# Swaps in a minibinder against an OmpA family protein

The target is an OmpA family protein from Streptobacillus moniliformis.

Target sequence: RVEEDNDRLRRENDRIGDEIKELRERIKAIEKIKMNEDDLYTLDGYRLGIHELTKSQEEMLMNIVRELNENYKNRKIYITGYTDNVSGEDLNLELGLKRANVVAKKLRELGLDMSISIRKVSSSGYNNIVETNKSSNGRSSNRRVEIEL

Starting minibinder: MIEKILEALKEIAVKMEESKFRDLSTYFIELSNGKYLRFYYHKKDKFAILNYYESEEDFKKNNGESAPGPGVDLEEYVKETLKKLEEIKKEL

This is the structural model for those sequences.
């Protein structure tokens, strides 16, 4: 029984360690959001041609909703979708719009305070790049949704 | 349901142009008071967005605001959009 209790406690400690590690990653995500403090949140991590949210992106949006509800009640937000330059203008306009729309809906699903109005959902396609489109890492950074206050 | 919005837009538009790409329809609307609308409809993903602009310059720069607040399902959005279009019509 003592050995069973010791084994159970070790397993519990390992699980707690995993939870602490996950919480630290969430804290980093929150700190990254606050590092974009110039009235701008950036949701990146989109794969080429994809508008659906990953679990990581949903966690980022949960943190954004928490921040907005705590600190920015009664504010207006503007949501713009962006792409890299791999495809043509029309396709990238459509893709950016899908990304922005999915984010707007997810913010409401996640409990964005009704006093915070979503004043714009739009697409800029591959305009207003944040990194070079000449590299894979630069293109990945350009595939994003911006939430502006 | 989108047909009701398109009918309302045609009723108030001085000029209305359509651009289609795959499942995305985009409508560009000029109003008699010098303001502009841009209406998006995505058939496959079932969403719509109406943006309004205070001037031609704002319209060209895409510097506008969504007329009703997006982020709701399409049926709710259509109802709110029709209400907004009636408000706009009264101001013309």
């Amino acid at each position: 029984r003592v050995e069973e209790d010791n084994d159970r406690l070790r397993r519990e400690n390992d699980r707690i360690g995993d939870e602490i590690k996950e919480l630290r990653e969430r804290i980093k995500a929150i700190e990254k959001i606050k590092m974009n403090e110039d009235d701008l949140y950036t949701l990146d991590g989109y794969r080429l041609g994809i508008h659906e949210l990953t679990k990581s992106q949903e966690e980022m949006l949960m943190n954004i909703v928490r921040e907005l509800n705590e600190n920015y009640k009664n504010r207006k937000i503007y949501i713009t979708g962006y792409t890299d330059n791999v495809s043509g203008e029309d396709l990238n306009l459509e893709l950016g719009l899908k990304r922005a729309n999915v984010v707007a809906k997810k913010l409401r699903e996640l409990g964005l305070d009704m006093s915070i109005s979503i004043r714009k959902v739009s697409s800029s396609g591959y305009n207003n790049i944040v990194e070079t489109n000449k590299s894979s890492n630069g293109r990945s950074s350009n595939r994003r949704v911006e939430i502006e206050l | 349901m989108i047909e009701k919005i398109l009918e309302a837009l045609k009723e108030i538009a001085v000029k209305m142009e359509e651009s289609k790409f795959r499942d995305l329809s985009t409508y560009f609307i000029e109003l008699s008071n010098g303001k502009y609308l841009r209406f998006y409809y995505h058939k496959k993903d079932k969403f719509a967005i109406l943006n309004y602009y205070e001037s031609e310059e704002d319209f060209k720069k895409n510097n506008g605001e969504s007329a009703p607040g997006p982020g709701v399902d399409l049926e709710e959005y259509v109802k709110e959009t029709l209400k907004k279009l009636e408000e706009i019509k009264k101001e013309l």

All structures and binding effects described here are computed predictions, not laboratory measurements.

## Variant 1

The binder swaps Asp45Lys, Gly69Tyr and Val72Ile together decrease predicted affinity. Loop residue Asp45 forms a salt bridge with target Lys98. Its replacement hydrogen-bonds to target His51 but rests against that lysine, and putting like charges side by side is a plausible cost. Binder Tyr69 gains contact with target Ser117 and Arg119, while Ile72 finds no steady partner. The starting sequence remains the working design.

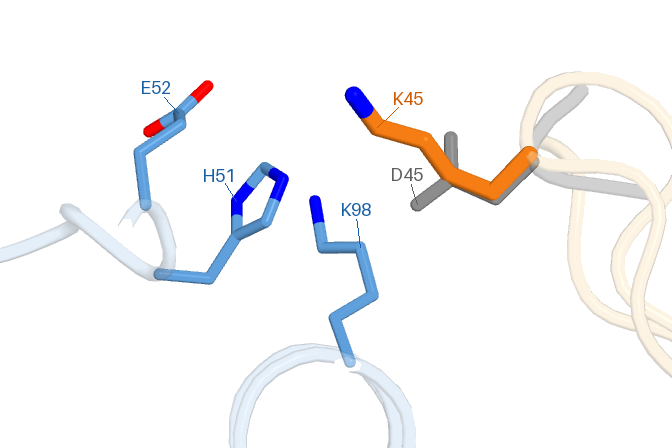
Asp45Lys with target His51, Glu52 and Lys98, showing the old side chain in gray, the new one in orange and target residues in blue. In every panel, a dashed line is a polar contact in that particular model; the text goes by what most predictions agree on, which may be fewer bonds.

## Variant 2

For Arg22Lys, Asn62Glu and Gly64Asp, the predicted effect is negative. Binder Arg22 forms a salt bridge with target Glu94, whereas Lys22 only grazes it despite carrying the same charge. Position 62 loses its backbone hydrogen bond to target Lys120, although the new Asp64 settles against that lysine. Either loss could account for the decline, and none of the swaps is kept.

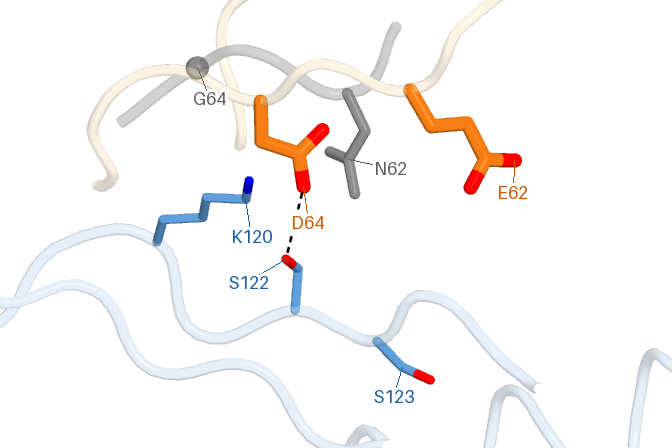
Asn62Glu and Gly64Asp with target Lys120, Ser122 and Ser123.

## Variant 3

Asp45Glu on its own is predicted to be helpful. The side chain stays acidic and grows by one methylene, now lying against target Lys98 without the earlier salt bridge. The extra reach may fit the long lysine better, but the contacts do not clearly explain the gain. Glu45 enters the working design.

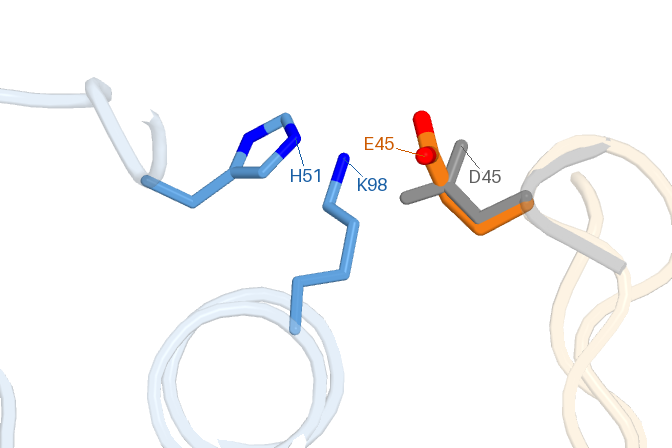
Asp45Glu with target His51 and Lys98.

## Variant 4

With Arg22Asn and Phe47Ser, predicted affinity decreases sharply. The binder can no longer be placed reliably on the target, so only the old contacts offer clues. Arg22 pairs with target Glu94, and Phe47 extends from the binder's fourth strand onto Leu97, Lys98 and Asn101 of a target helix. A charge and a broad nonpolar surface disappear together, so their costs cannot be separated. Both swaps are dropped.

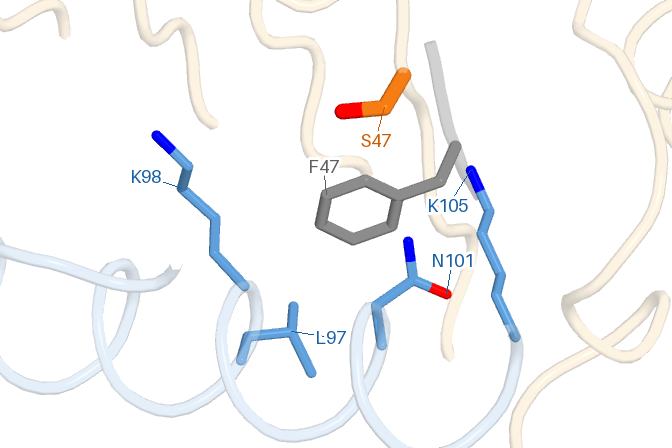
Phe47Ser with target Leu97, Lys98, Asn101 and Lys105.

## Variant 5

Phe47Thr alone is predicted to be very harmful. Again no trustworthy model of the complex emerges, this time with binder Arg22 intact. Threonine generally suits a strand, but it is probably too small and polar to cover target Leu97 and the hydrocarbon stem of target Lys98 as the phenyl ring does. The working design keeps Phe47.

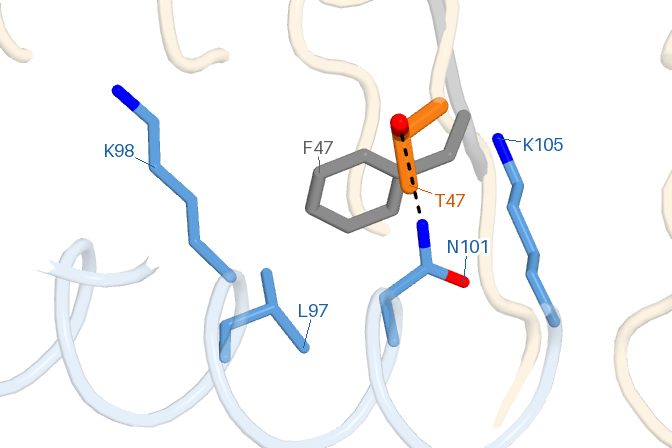
Phe47Thr with target Leu97, Lys98, Asn101 and Lys105.

## Variant 6

Combining Tyr40Phe, Asn51Trp and Gly71Leu has a negative predicted effect. Binder Phe40 retains contact with target Leu93 and Leu97 and adds target Tyr126. Where Asn51 only brushes target Val121, the tryptophan hydrogen-bonds to its backbone and also reaches target Ser122 and Tyr126. Binder Leu71 makes little contact.

Meanwhile, binder Ser66 stops leaning on target Lys120, and binder Asp23 comes near the similarly charged target Glu94. The added bulk may disturb the surrounding fit, though no swap is isolated. The working design is unchanged.

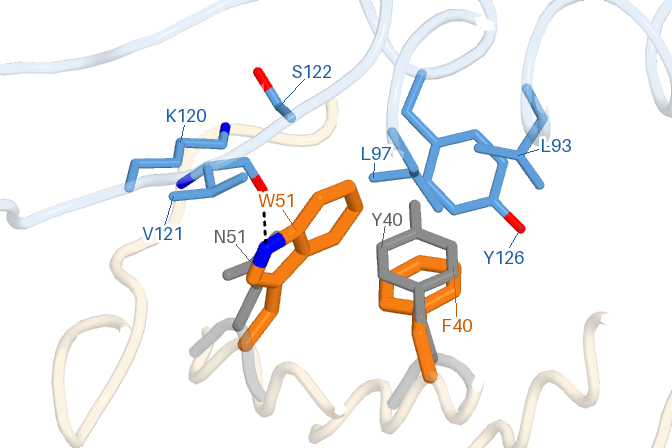
Asn51Trp and Tyr40Phe with target Leu93, Leu97, Val121, Ser122 and Tyr126.

## Variant 7

Phe21Tyr, Glu45Gln and Phe47Tyr come together, and the predicted effect is strongly negative. The variant has no dependable binding arrangement to inspect. In the working design, Phe21 lies against target Asp90, Leu91 and Glu94, while Glu45 and Phe47 both meet target Lys98. Adding a hydroxyl to either ring could be costly, as could removing the charge beside the lysine. All three swaps are set aside.

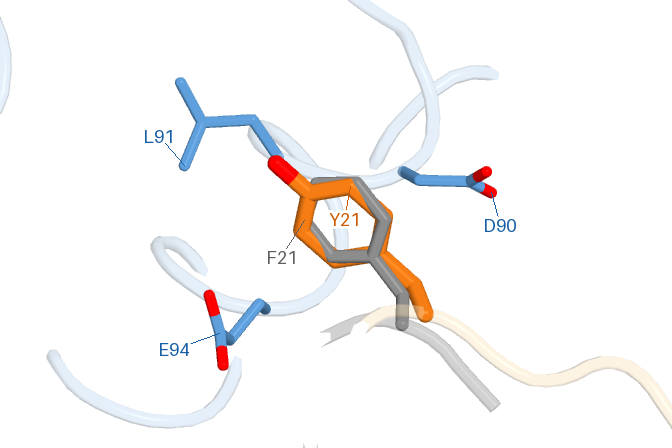
Phe21Tyr with target Asp90, Leu91 and Glu94.

## Variant 8

With Asn62Asp and Gly69Glu, predicted affinity increases. Binder Asp62 preserves the backbone hydrogen bond to target Lys120 and adds a salt bridge to it. Binder Gly69 hardly reaches target Ile118, but glutamate rests on it, hydrogen-bonds to its backbone and forms a salt bridge with target Arg108.

Binder Ser66 loses its packing against target Lys120, while binder Glu65 gains packing against target Arg119. Acidic loop residues appear to complement this basic patch, although neither swap can claim the gain alone. Both join Glu45 in the working design.

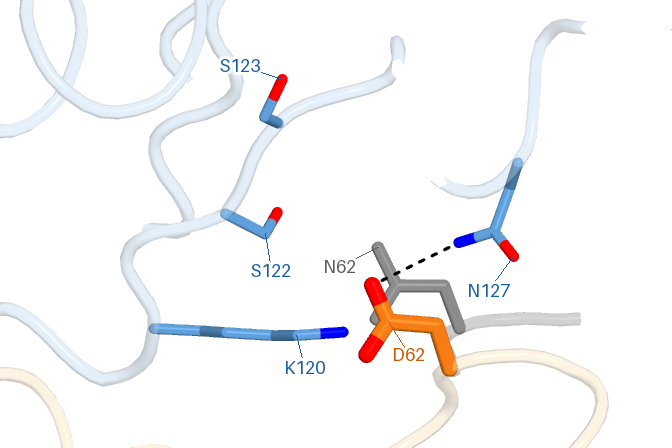
Asn62Asp with target Lys120, Ser122, Ser123 and Asn127.

## Variant 9

Lys4Glu is predicted to be harmless, with no clear benefit. Position 4 lies in the binder's first helix, where neither side chain makes lasting contact with the target. That probably explains why even a charge reversal matters so little. Lys4 stays.

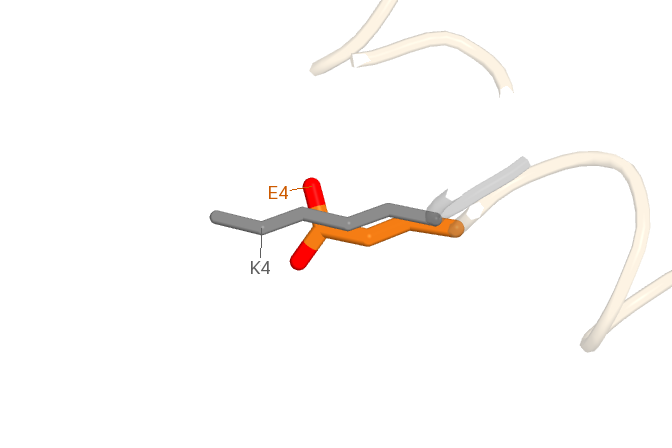
Lys4Glu, with no target residue close enough to draw.

## Variant 10

After the single swap Phe21His, predicted affinity decreases. Phenylalanine, on the binder's first strand, spans target Asp90, Leu91 and Glu94, while histidine retains only the aspartate. Binder Leu24 and Tyr40 also lose touch with target Leu93, although binder Arg22 and Ile49 gain packing nearby. The smaller, more polar ring seems to cover this end of the target helix less well, and Phe21 is retained.

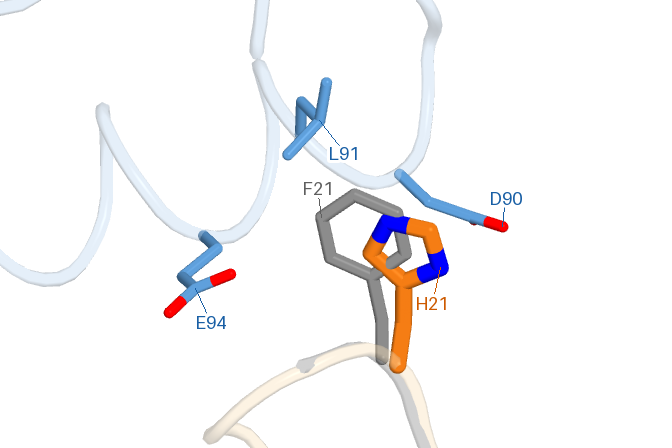
Phe21His with target Asp90, Leu91 and Glu94.

## Variant 11

Tyr36Trp leaves predicted affinity about the same. Neither ring steadily engages the target from this spot on the binder's third strand. Elsewhere, binder Ile49 picks up target Leu97 as binder Tyr40 releases target Leu93, apparently an even trade. The swap is not carried forward.

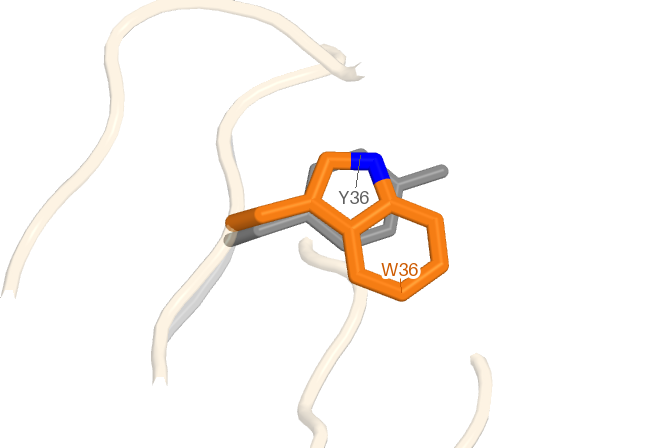
Tyr36Trp, with no target residue near enough to show.

## Variant 12

Together, Asp23Gly, Phe28Met and Phe47Tyr are predicted to be very harmful. Gly23 removes an acid from beside target Glu94, which would ordinarily be welcome, but glycine may also loosen the binder's loop. Met28 gives up the contact that Phe28 makes with target Tyr126, and binder His42 loses packing against target Glu94.

Binder Tyr47 still meets target Leu97, Lys98 and Asn101, so its contacts reveal no fault. Both variants containing it fare badly, which suggests a cost for the hydroxyl, but each includes other swaps. The working design stays as it is.

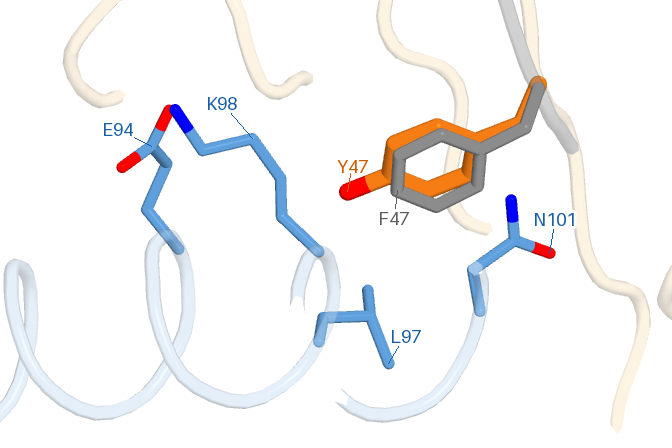
Phe47Tyr with target Glu94, Leu97, Lys98 and Asn101.

## Variant 13

The predicted effect of Leu24Glu with Phe28Tyr is strongly negative. Leu24, on the binder's second strand, nestles against target Leu93, Glu94 and Leu97. Glutamate loses the leucines and sets a negative charge beside target Glu94, which also loses its salt bridge to binder Arg22 and its contact with binder Phe21.

Repulsion and lost hydrophobic packing are likely causes, though binder Tyr28 no longer holds target Tyr126 and may share the blame. Neither swap is kept.

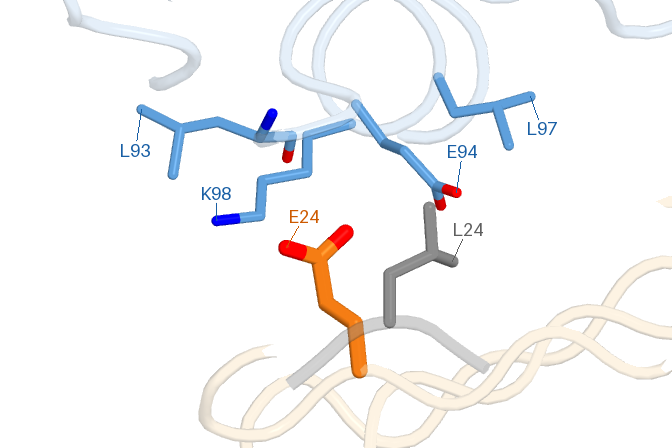
Leu24Glu with target Leu93, Glu94, Leu97 and Lys98.

## Variant 14

Pairing Asp62Asn with Gly71Asn decreases predicted affinity. Returning binder position 62 to asparagine preserves the backbone hydrogen bond to target Lys120 but removes the salt bridge. Binder Asn71 loses even glycine's faint contact with the target helix. The result is consistent with a useful charge at 62, although replacing a loop glycine may carry its own cost. Asp62 and Gly71 remain.

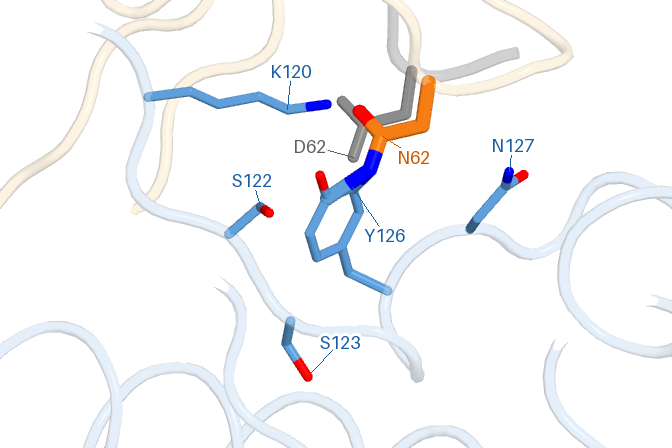
Asp62Asn with target Lys120, Ser122, Ser123, Tyr126 and Asn127.

## Variant 15

For Ile5Val, Glu17Lys and Asn51Thr, the predicted effect is positive. Binder positions 5 and 17, in the first helix and first strand, have no stable target contact before or after. Thr51 gives up the marginal contact of Asn51 with target Lys120 and Val121, so the contacts do not explain the gain. Threonine's preference for strands might steady the binder's sheet, but that swap is not tested alone. All three enter the working design.

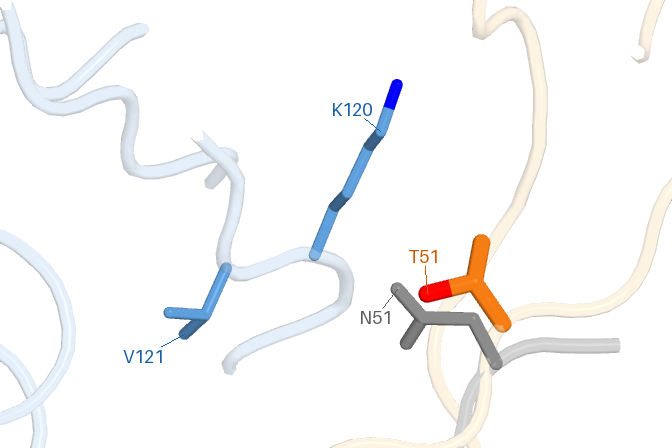
Asn51Thr with target Lys120 and Val121.

## The resulting design

Variant 15 is the best design overall, carrying Ile5Val, Glu17Lys, Asp45Glu, Asn51Thr, Asn62Asp and Gly69Glu. Relative to the start, the predicted effect is strongly positive, and the interface is modelled with confidence.

Final sequence: MIEKVLEALKEIAVKMKESKFRDLSTYFIELSNGKYLRFYYHKKEKFAILTYYESEEDFKKDNGESAPEPGVDLEEYVKETLKKLEEIKKEL

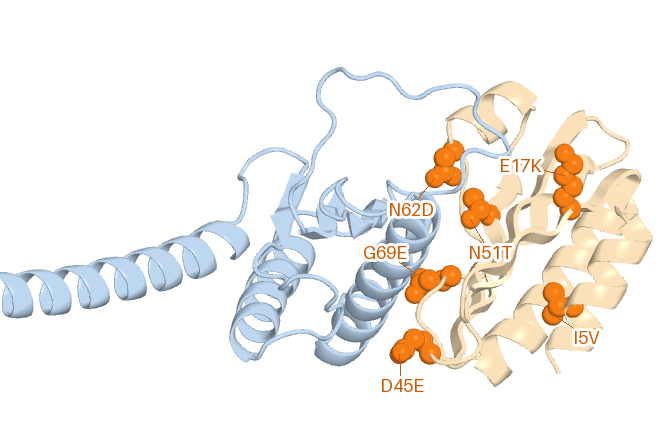
The whole final complex, with the target in pale blue, the binder in pale orange and side chains that differ from the start as orange spheres.

## What this target wants from a binder

The predictions favor hydrophobic cover along the target helix from Asp90 to Asn101, supplied by binder Phe21, Leu24, Tyr40 and Phe47. Single swaps support phenylalanine at 21 and especially at 47. Around this patch, binder Arg22 and His42 make polar contacts with target Glu94, and glutamate is preferred to aspartate at binder position 45, beside target Lys98.

Near target Arg108 and Lys120, the predictions favor acidic loop residues, namely binder Glu69 and Asp62. Binder Ser66 adds hydrogen bonding to the neighboring target backbone, while binder Ile49 and Pro70 cover target Val121.

The predictions argue against a small polar residue at binder position 47 and against histidine at 21. Less directly, because these swaps come in combinations, they disfavor an acid at 24, lysine at 45, tyrosine at 47, tryptophan at 51 and replacement of Arg22 or Phe28. Negative charge appears useful where it meets a basic target residue and costly where it displaces hydrophobic packing beside target Glu94.